Biochemist: The target is UPF0102 protein SAMN05660706_10626 from Eubacteriales: MTLQRRRLGIRGENIAASYLQKKGLRIVERNYRCRLGEIDIIARDGGCLIFVEVRTKSTRTFGLPQESITAAKVRKLRRLAQYYLVQRSMGELNVRFDVVAVNCVEDMQITHIENAF

The starting binder is a nanobody, numbered sequentially along its chain: EVQLVESGGGVVQPGGSLRLSCAASGFTFPIDIVYWYRQAAGIERELIASITSGGTTDYVDSVKGRFTISRDNSENTMYLQMNSLRAEDTGLYYCTAEVFIPKSPRITKVRTYWGQGTLVTVSS

Structure prediction before any mutation:
Amino acid sequence: MTLQRRRLGIRGENIAASYLQKKGLRIVERNYRCRLGEIDIIARDGGCLIFVEVRTKSTRTFGLPQESITAAKVRKLRRLAQYYLVQRSMGELNVRFDVVAVNCVEDMQITHIENAF
Amino acid sequence: EVQLVESGGGVVQPGGSLRLSCAASGFTFPIDIVYWYRQAAGIERELIASITSGGTTDYVDSVKGRFTISRDNSENTMYLQMNSLRAEDTGLYYCTAEVFIPKSPRITKVRTYWGQGTLVTVSS
């Protein structure tokens, strides 16, 4: 993996985070990692905790950025979310899973899918 | 006409400091994210720092603790304070501005504007 590609991924996540903040969400945590996997962005809107999967598309990736997340990935994200809630003693909050797709091929475009799964 | 103009570059000894400025003019809409990039000779441009309109900053590891990005919305000017400069910090420094333009409830377009760059040379 080249330094350039890592920098492009960082920009996409920064765009997603800034977009979510502009929509009024508070960013709770970015790049959460544990033994079960990772979550790109965790945000909060009042009593709702929102787990956000950030997807980017460039000339080097296949499929559309907002294109489906596999059933296996969904199960993994739901397990990660439950672990996070328990670890942080936040079980009383409502939860939501969003996708933020950043298309970087020609014009930069953000697609935000609330309650994606 | 939208313009970004960098200034403050120059020649400095290792360990020295420089403050880069980026003056934005002609923007009719708020700037959502400001970035600083640098480009050394023979290397691709590198994103080094970012700041959102809400003040959240991010830095790459190589500059963290030494560089500080900031913005002054009243003067529509963005800054990069560079301390403890090293020879590997030599390069052309660009500011950029990104603006989010909602197109529908689910789709937002991003426009990116670039400055021309200001040269920083760190040498003994």

Structural biologist: Every structure and binding effect here is predicted, and none is measured.

Biochemist: Give me a call on the binder mutations D58E+V110S: keep, cut, or indifferent?

Structural biologist: Cut; predicted binding worsens sharply. In the starting binder, D58 in CDR2 only grazes the target, while V110 in CDR3 rests against target M108 and I110 and shares a backbone hydrogen bond with M108. Serine puts a polar group beside those greasy residues, but the variant has no reliable pose, so I can't blame either mutation alone.

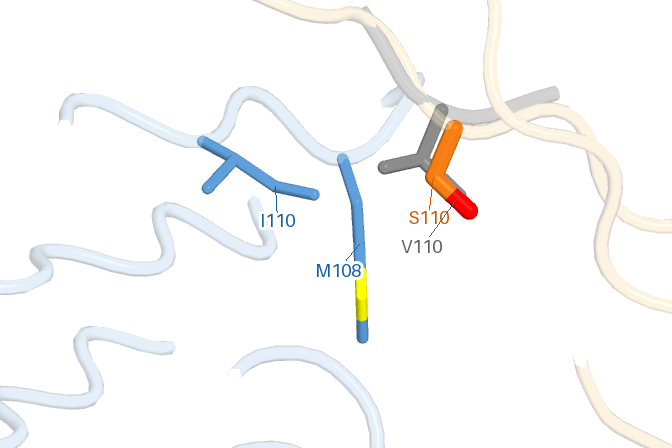
V110S near target M108 and I110, with the old side chain gray, the new one orange and target residues blue. Throughout, dashed lines are the polar contacts of just the one model drawn; the text follows the consensus of the predictions, so the two can differ.

Biochemist: Does T52Y+R106T+I107V make this nanobody a better binder?

Structural biologist: Yes, a far better one by prediction. In CDR2, T52 hardly reaches the target, whereas Y52 lies against helix residues N14 and I15 of the target. In CDR3, T106 keeps the backbone hydrogen bond to target H112, and V107 still touches target Q109. Binder Y35 gains a hydrogen bond to target R11, and binder D58 and Y59 engage target R7. The larger ring plausibly covers the helix better, though no mutation is isolated. All three carry forward into the template, our running best.

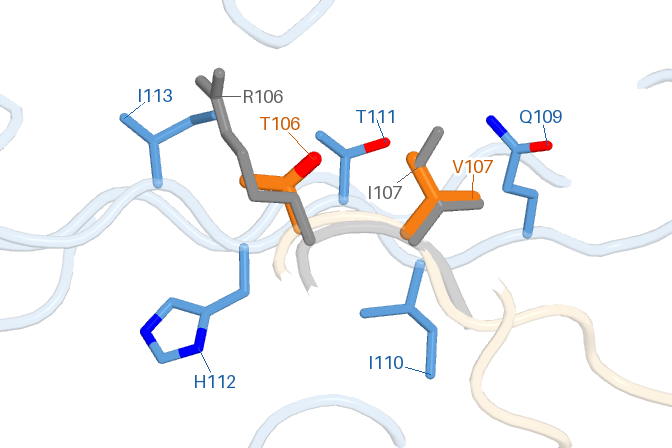
R106T+I107V beside the target segment from Q109 to I113.

Biochemist: If G54Q+F100P+T106I were the only difference from the template, would binding remain the same?

Structural biologist: No, it is expected to fall steeply, with no dependable pose. Binder G54 is peripheral and T106 pairs with target H112, while F100 in CDR3 nestles among target I15, S18, Y19, K22 and I110. Proline removes that ring and constrains the backbone, making it my main suspect.

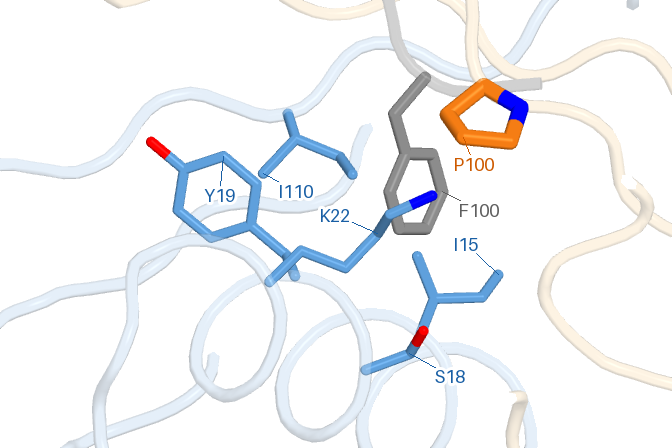
F100P with target I15, S18, Y19, K22 and I110.

Biochemist: What's your call on Y35W+T108L: keep, cut, or indifferent?

Structural biologist: Cut; modelled binding is far worse. The template's Y35, in CDR1, hydrogen-bonds to target R11, and its T108 pairs backbones with target I110. Tryptophan adds bulk and lacks the hydroxyl, while leucine lacks threonine's strand-favoring branch near the backbone. Either could matter, but there is no trustworthy pose to inspect.

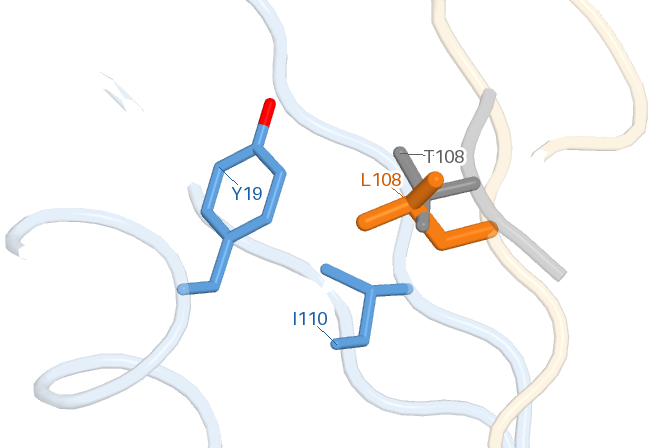
T108L with target Y19 and I110.

Biochemist: Does Y52T+D58W+F100Q make it a better binder?

Structural biologist: No, a much worse one in the prediction. The nanobody moves elsewhere, with T52 against target R75, W58 against target L36 and R79, and Q100 brushing target R78. Removing two rings that cover the target helix probably undermines the original placement.

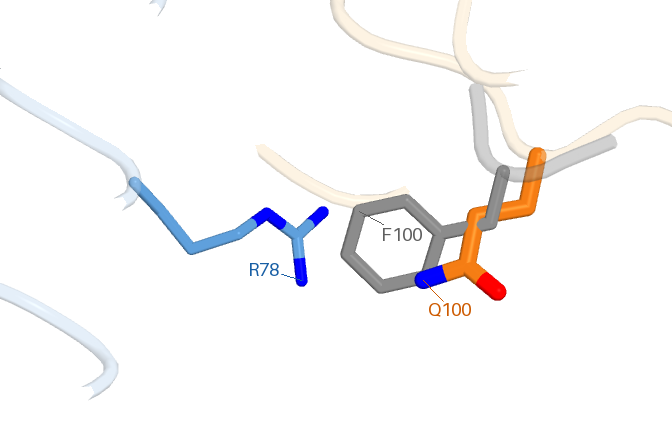
F100Q near target R78, with the old binder laid onto the new pose.

Biochemist: With only T56H+F100Q separating it from the template, would binding stay the same?

Structural biologist: No, predicted binding drops greatly, and no convincing pose emerges. Binder T56 in CDR2 only skims target N14 and R30, whereas F100 bridges the target's helix and strand. Polar glutamine seems a poor substitute on that largely hydrophobic patch, although the histidine may contribute.

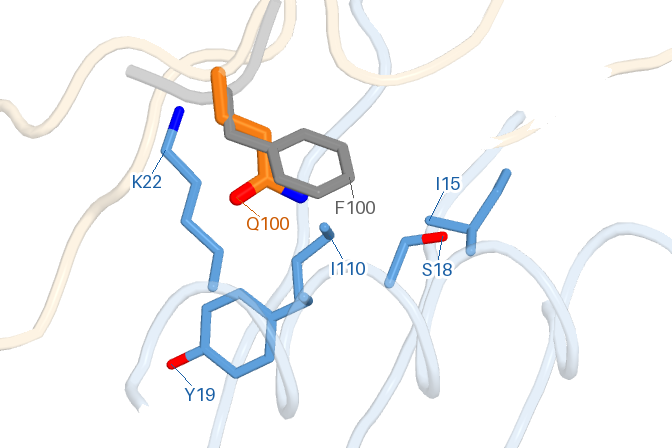
F100Q with target I15, S18, Y19, K22 and I110, the variant laid onto the earlier design's pose.

Biochemist: Keep, cut, or indifferent on Y35F+D58T?

Structural biologist: Cut; computed binding worsens greatly. Binder F35 touches target R11, N14 and I15, but has no hydroxyl for the hydrogen bond to R11. Neutral T58 gives up the salt bridge to target R7, and binder Y52 shifts from target N14 and I15 to Q21. Those polar links may help position CDR2.

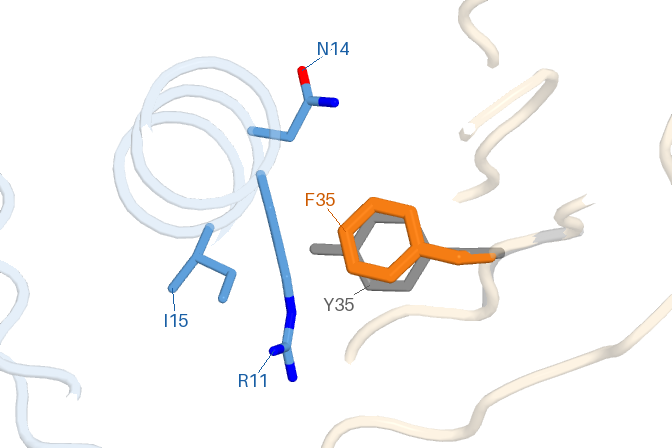
Y35F with target R11, N14 and I15, the old binder laid onto the new pose.

Biochemist: Does G54D+T106G improve the binder?

Structural biologist: No, it is predicted to be far worse. D54 in CDR2 gains a hydrogen bond to target Q21, and G106 keeps its backbone bond to target H112 while losing contact with I113. Binder Y52 also leaves target I15, and D58 loses target R7. The new bond may come at the price of a poorer fit along the helix.

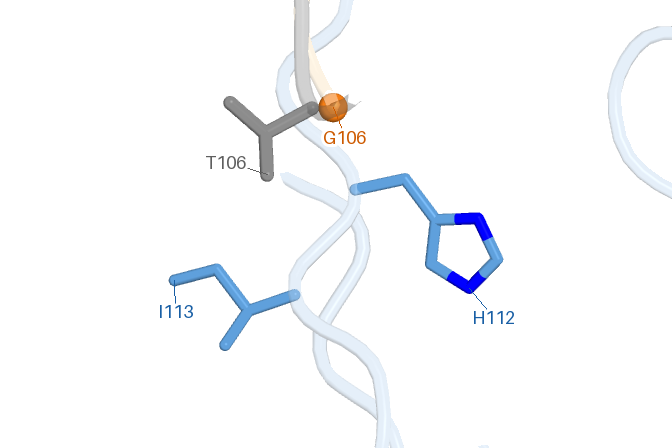
T106G with target H112 and I113.

Biochemist: If Y52L+V107Y were the only change, would binding hold steady?

Structural biologist: No, it would decrease markedly, by prediction. Binder L52 touches target N14 and S18 rather than N14 and I15. Binder Y107 adds a hydrogen bond to target Q109, but binder Y35 and D58 lose their bonds to target R11 and R7. Leucine may seat the helix less well than a flat ring does.

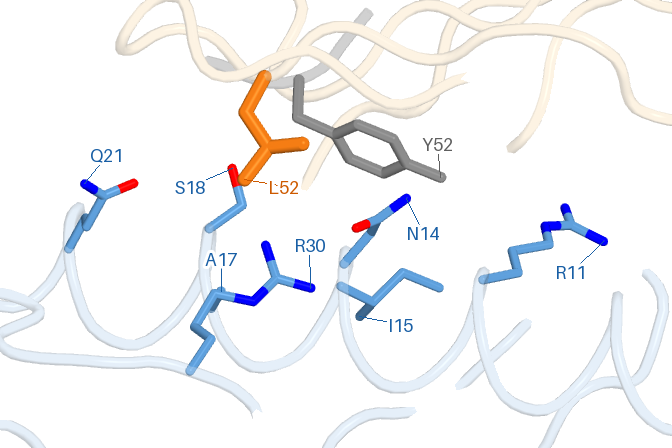
Y52L with target residues including N14, I15 and S18.

Biochemist: Give me a call on E98V+P105R.

Structural biologist: Cut; predicted binding worsens. In CDR3, valine cannot replace E98's salt bridge to target R11 and makes no lasting contact. Binder Y35 loses that arginine too. Binder R105 forms a salt bridge to target E114 where proline made only glancing contacts, but that apparently doesn't compensate.

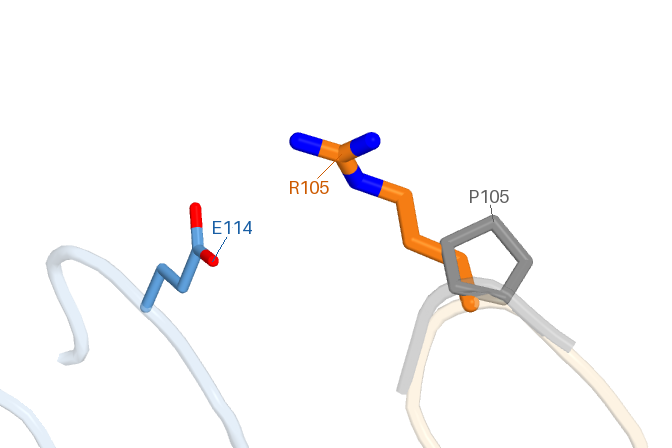
P105R with target E114.

Biochemist: Does K103L+T106G+K109L make a better binder?

Structural biologist: No, it's about the same in the model, so the template stays. In CDR3, L103 brushes target Q109 and L109 meets target D107, where the lysines did little. G106 loses target I113 but retains the backbone bond to H112. That suggests the side chain at binder position 106 is dispensable, and points toward G54D in the G54D+T106G trial.

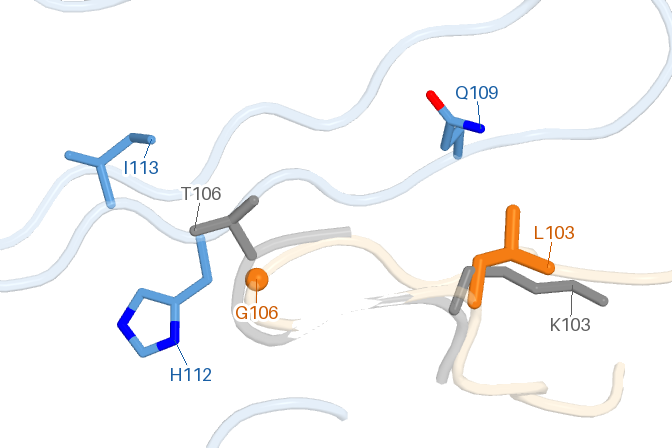
T106G+K103L with target Q109, H112 and I113.

Biochemist: Would binding be unchanged with just Y52V+T56A+Y59Q?

Structural biologist: No, a large decrease is predicted. Within CDR2, V52 touches target S18 instead of N14 and I15, A56 has no steady partner, and Q59 loses the backbone hydrogen bond to target R7. Binder Y35 and D58 again lose their arginine bonds. Valine may be too short to replace the ring.

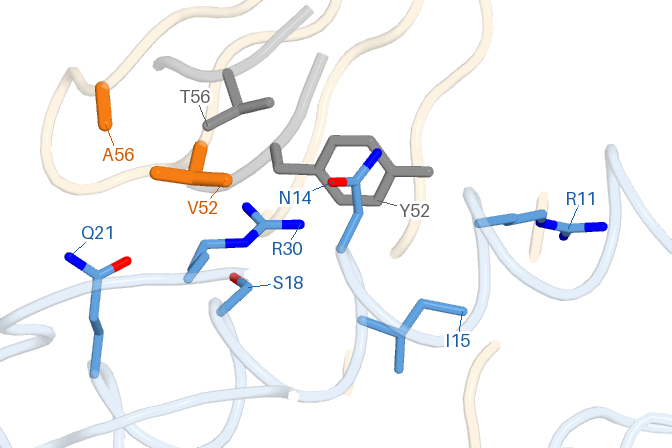
Y52V+T56A with target residues including N14, I15, S18 and R30.

Biochemist: And Y59R+F100L+V110Y: keep, cut, or indifferent?

Structural biologist: Cut; expected binding is far weaker. The binder adopts another pose, with Y110 against target R78, V95, F97 and F117, L100 scarcely reaching target R78, and R59 unengaged. Losing the F100 ring may again unseat it, and the new tyrosine's contacts don't rescue the design.

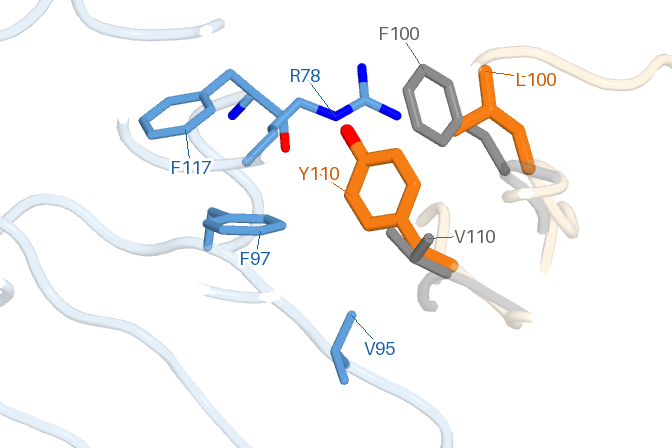
V110Y+F100L with target R78, V95, F97 and F117, the old binder laid onto the new pose.

Biochemist: Is the binder better with D32W+Y59L+V107W?

Structural biologist: No, it is computed to be much worse and cannot be placed reliably. D32W removes the CDR1 charge that pairs with target K22, V107W adds bulk beside target Q109, and Y59L alters a residue whose backbone bonds to target R7. Lost charge pairing or crowding could explain it, but the cause is unresolved.

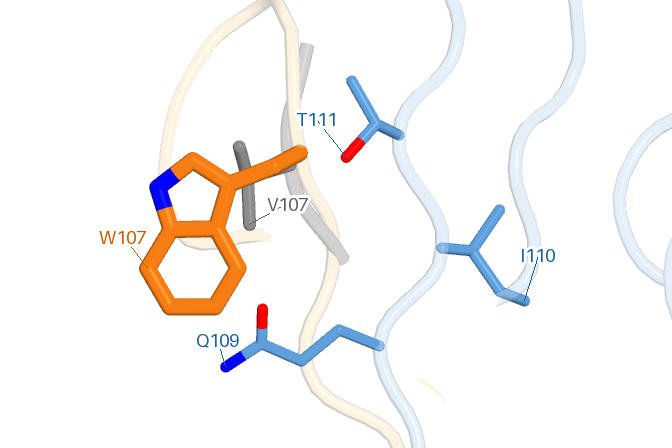
V107W with target Q109, I110 and T111.

Biochemist: If K109L+V110G were the only difference from the template, would binding remain the same?

Structural biologist: No, it is predicted to increase, and both mutations join the template. Binder L109 rests on target Q109, where lysine only grazed M108. G110 gives up valine's packing but keeps the backbone bond to target M108, which binder E98 and F100 now touch. Binder S53 also gains a hydrogen bond to target S18. Glycine may let the loop settle differently, apparently outweighing the lost salt bridges to target R7 and R11, though neither mutation is tested alone.

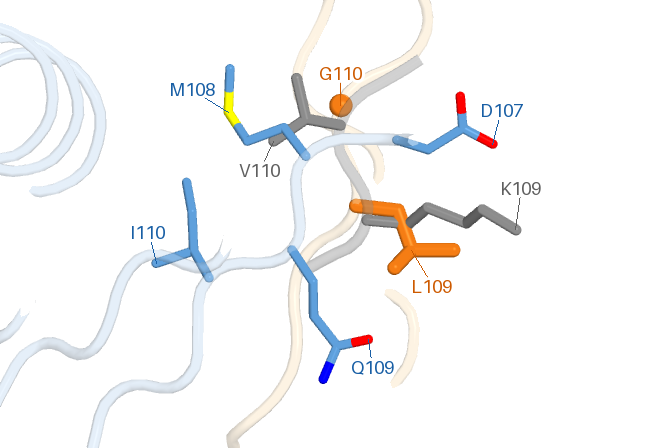
V110G+K109L with target D107, M108, Q109 and I110.

Biochemist: Which design comes out best overall?

Structural biologist: The one carrying T52Y+R106T+I107V+K109L+V110G, which has a confidently modelled interface and far better predicted binding than the start: EVQLVESGGGVVQPGGSLRLSCAASGFTFPIDIVYWYRQAAGIERELIASIYSGGTTDYVDSVKGRFTISRDNSENTMYLQMNSLRAEDTGLYYCTAEVFIPKSPTVTLGRTYWGQGTLVTVSS

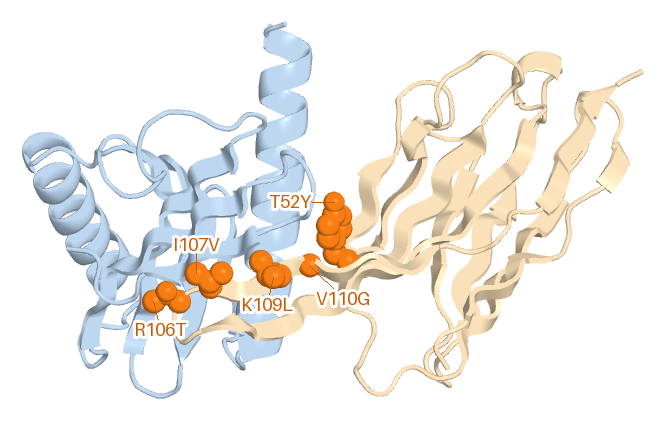
The whole final complex, with the target pale blue, the binder pale orange and side chains that differ from the start as orange spheres.

Biochemist: So what does this target want from a binder?

Structural biologist: The predictions favor aromatic rings on its helix: binder Y52 against target N14 and I15, and binder F100 reaching from target I15 and Y19 across to M108 and I110. Around them, they favor polar partners, with binder D32 pairing with target K22, and the hydroxyl-bearing Y35 and S53 bonding to target R11 and S18.

They also favor backbone pairing from binder positions 106, 108 and 110 to target H112, I110 and M108. Small side chains suit that stretch, with binder V107 and L109 resting on target Q109.

Designs that replace binder F100, Y52 or Y35, remove the acids at binder 32, 58 or 98, or put large rings at binder 107 or 110 all fare worse in prediction. Those mutations always come with others, so each is a warning rather than an isolated effect.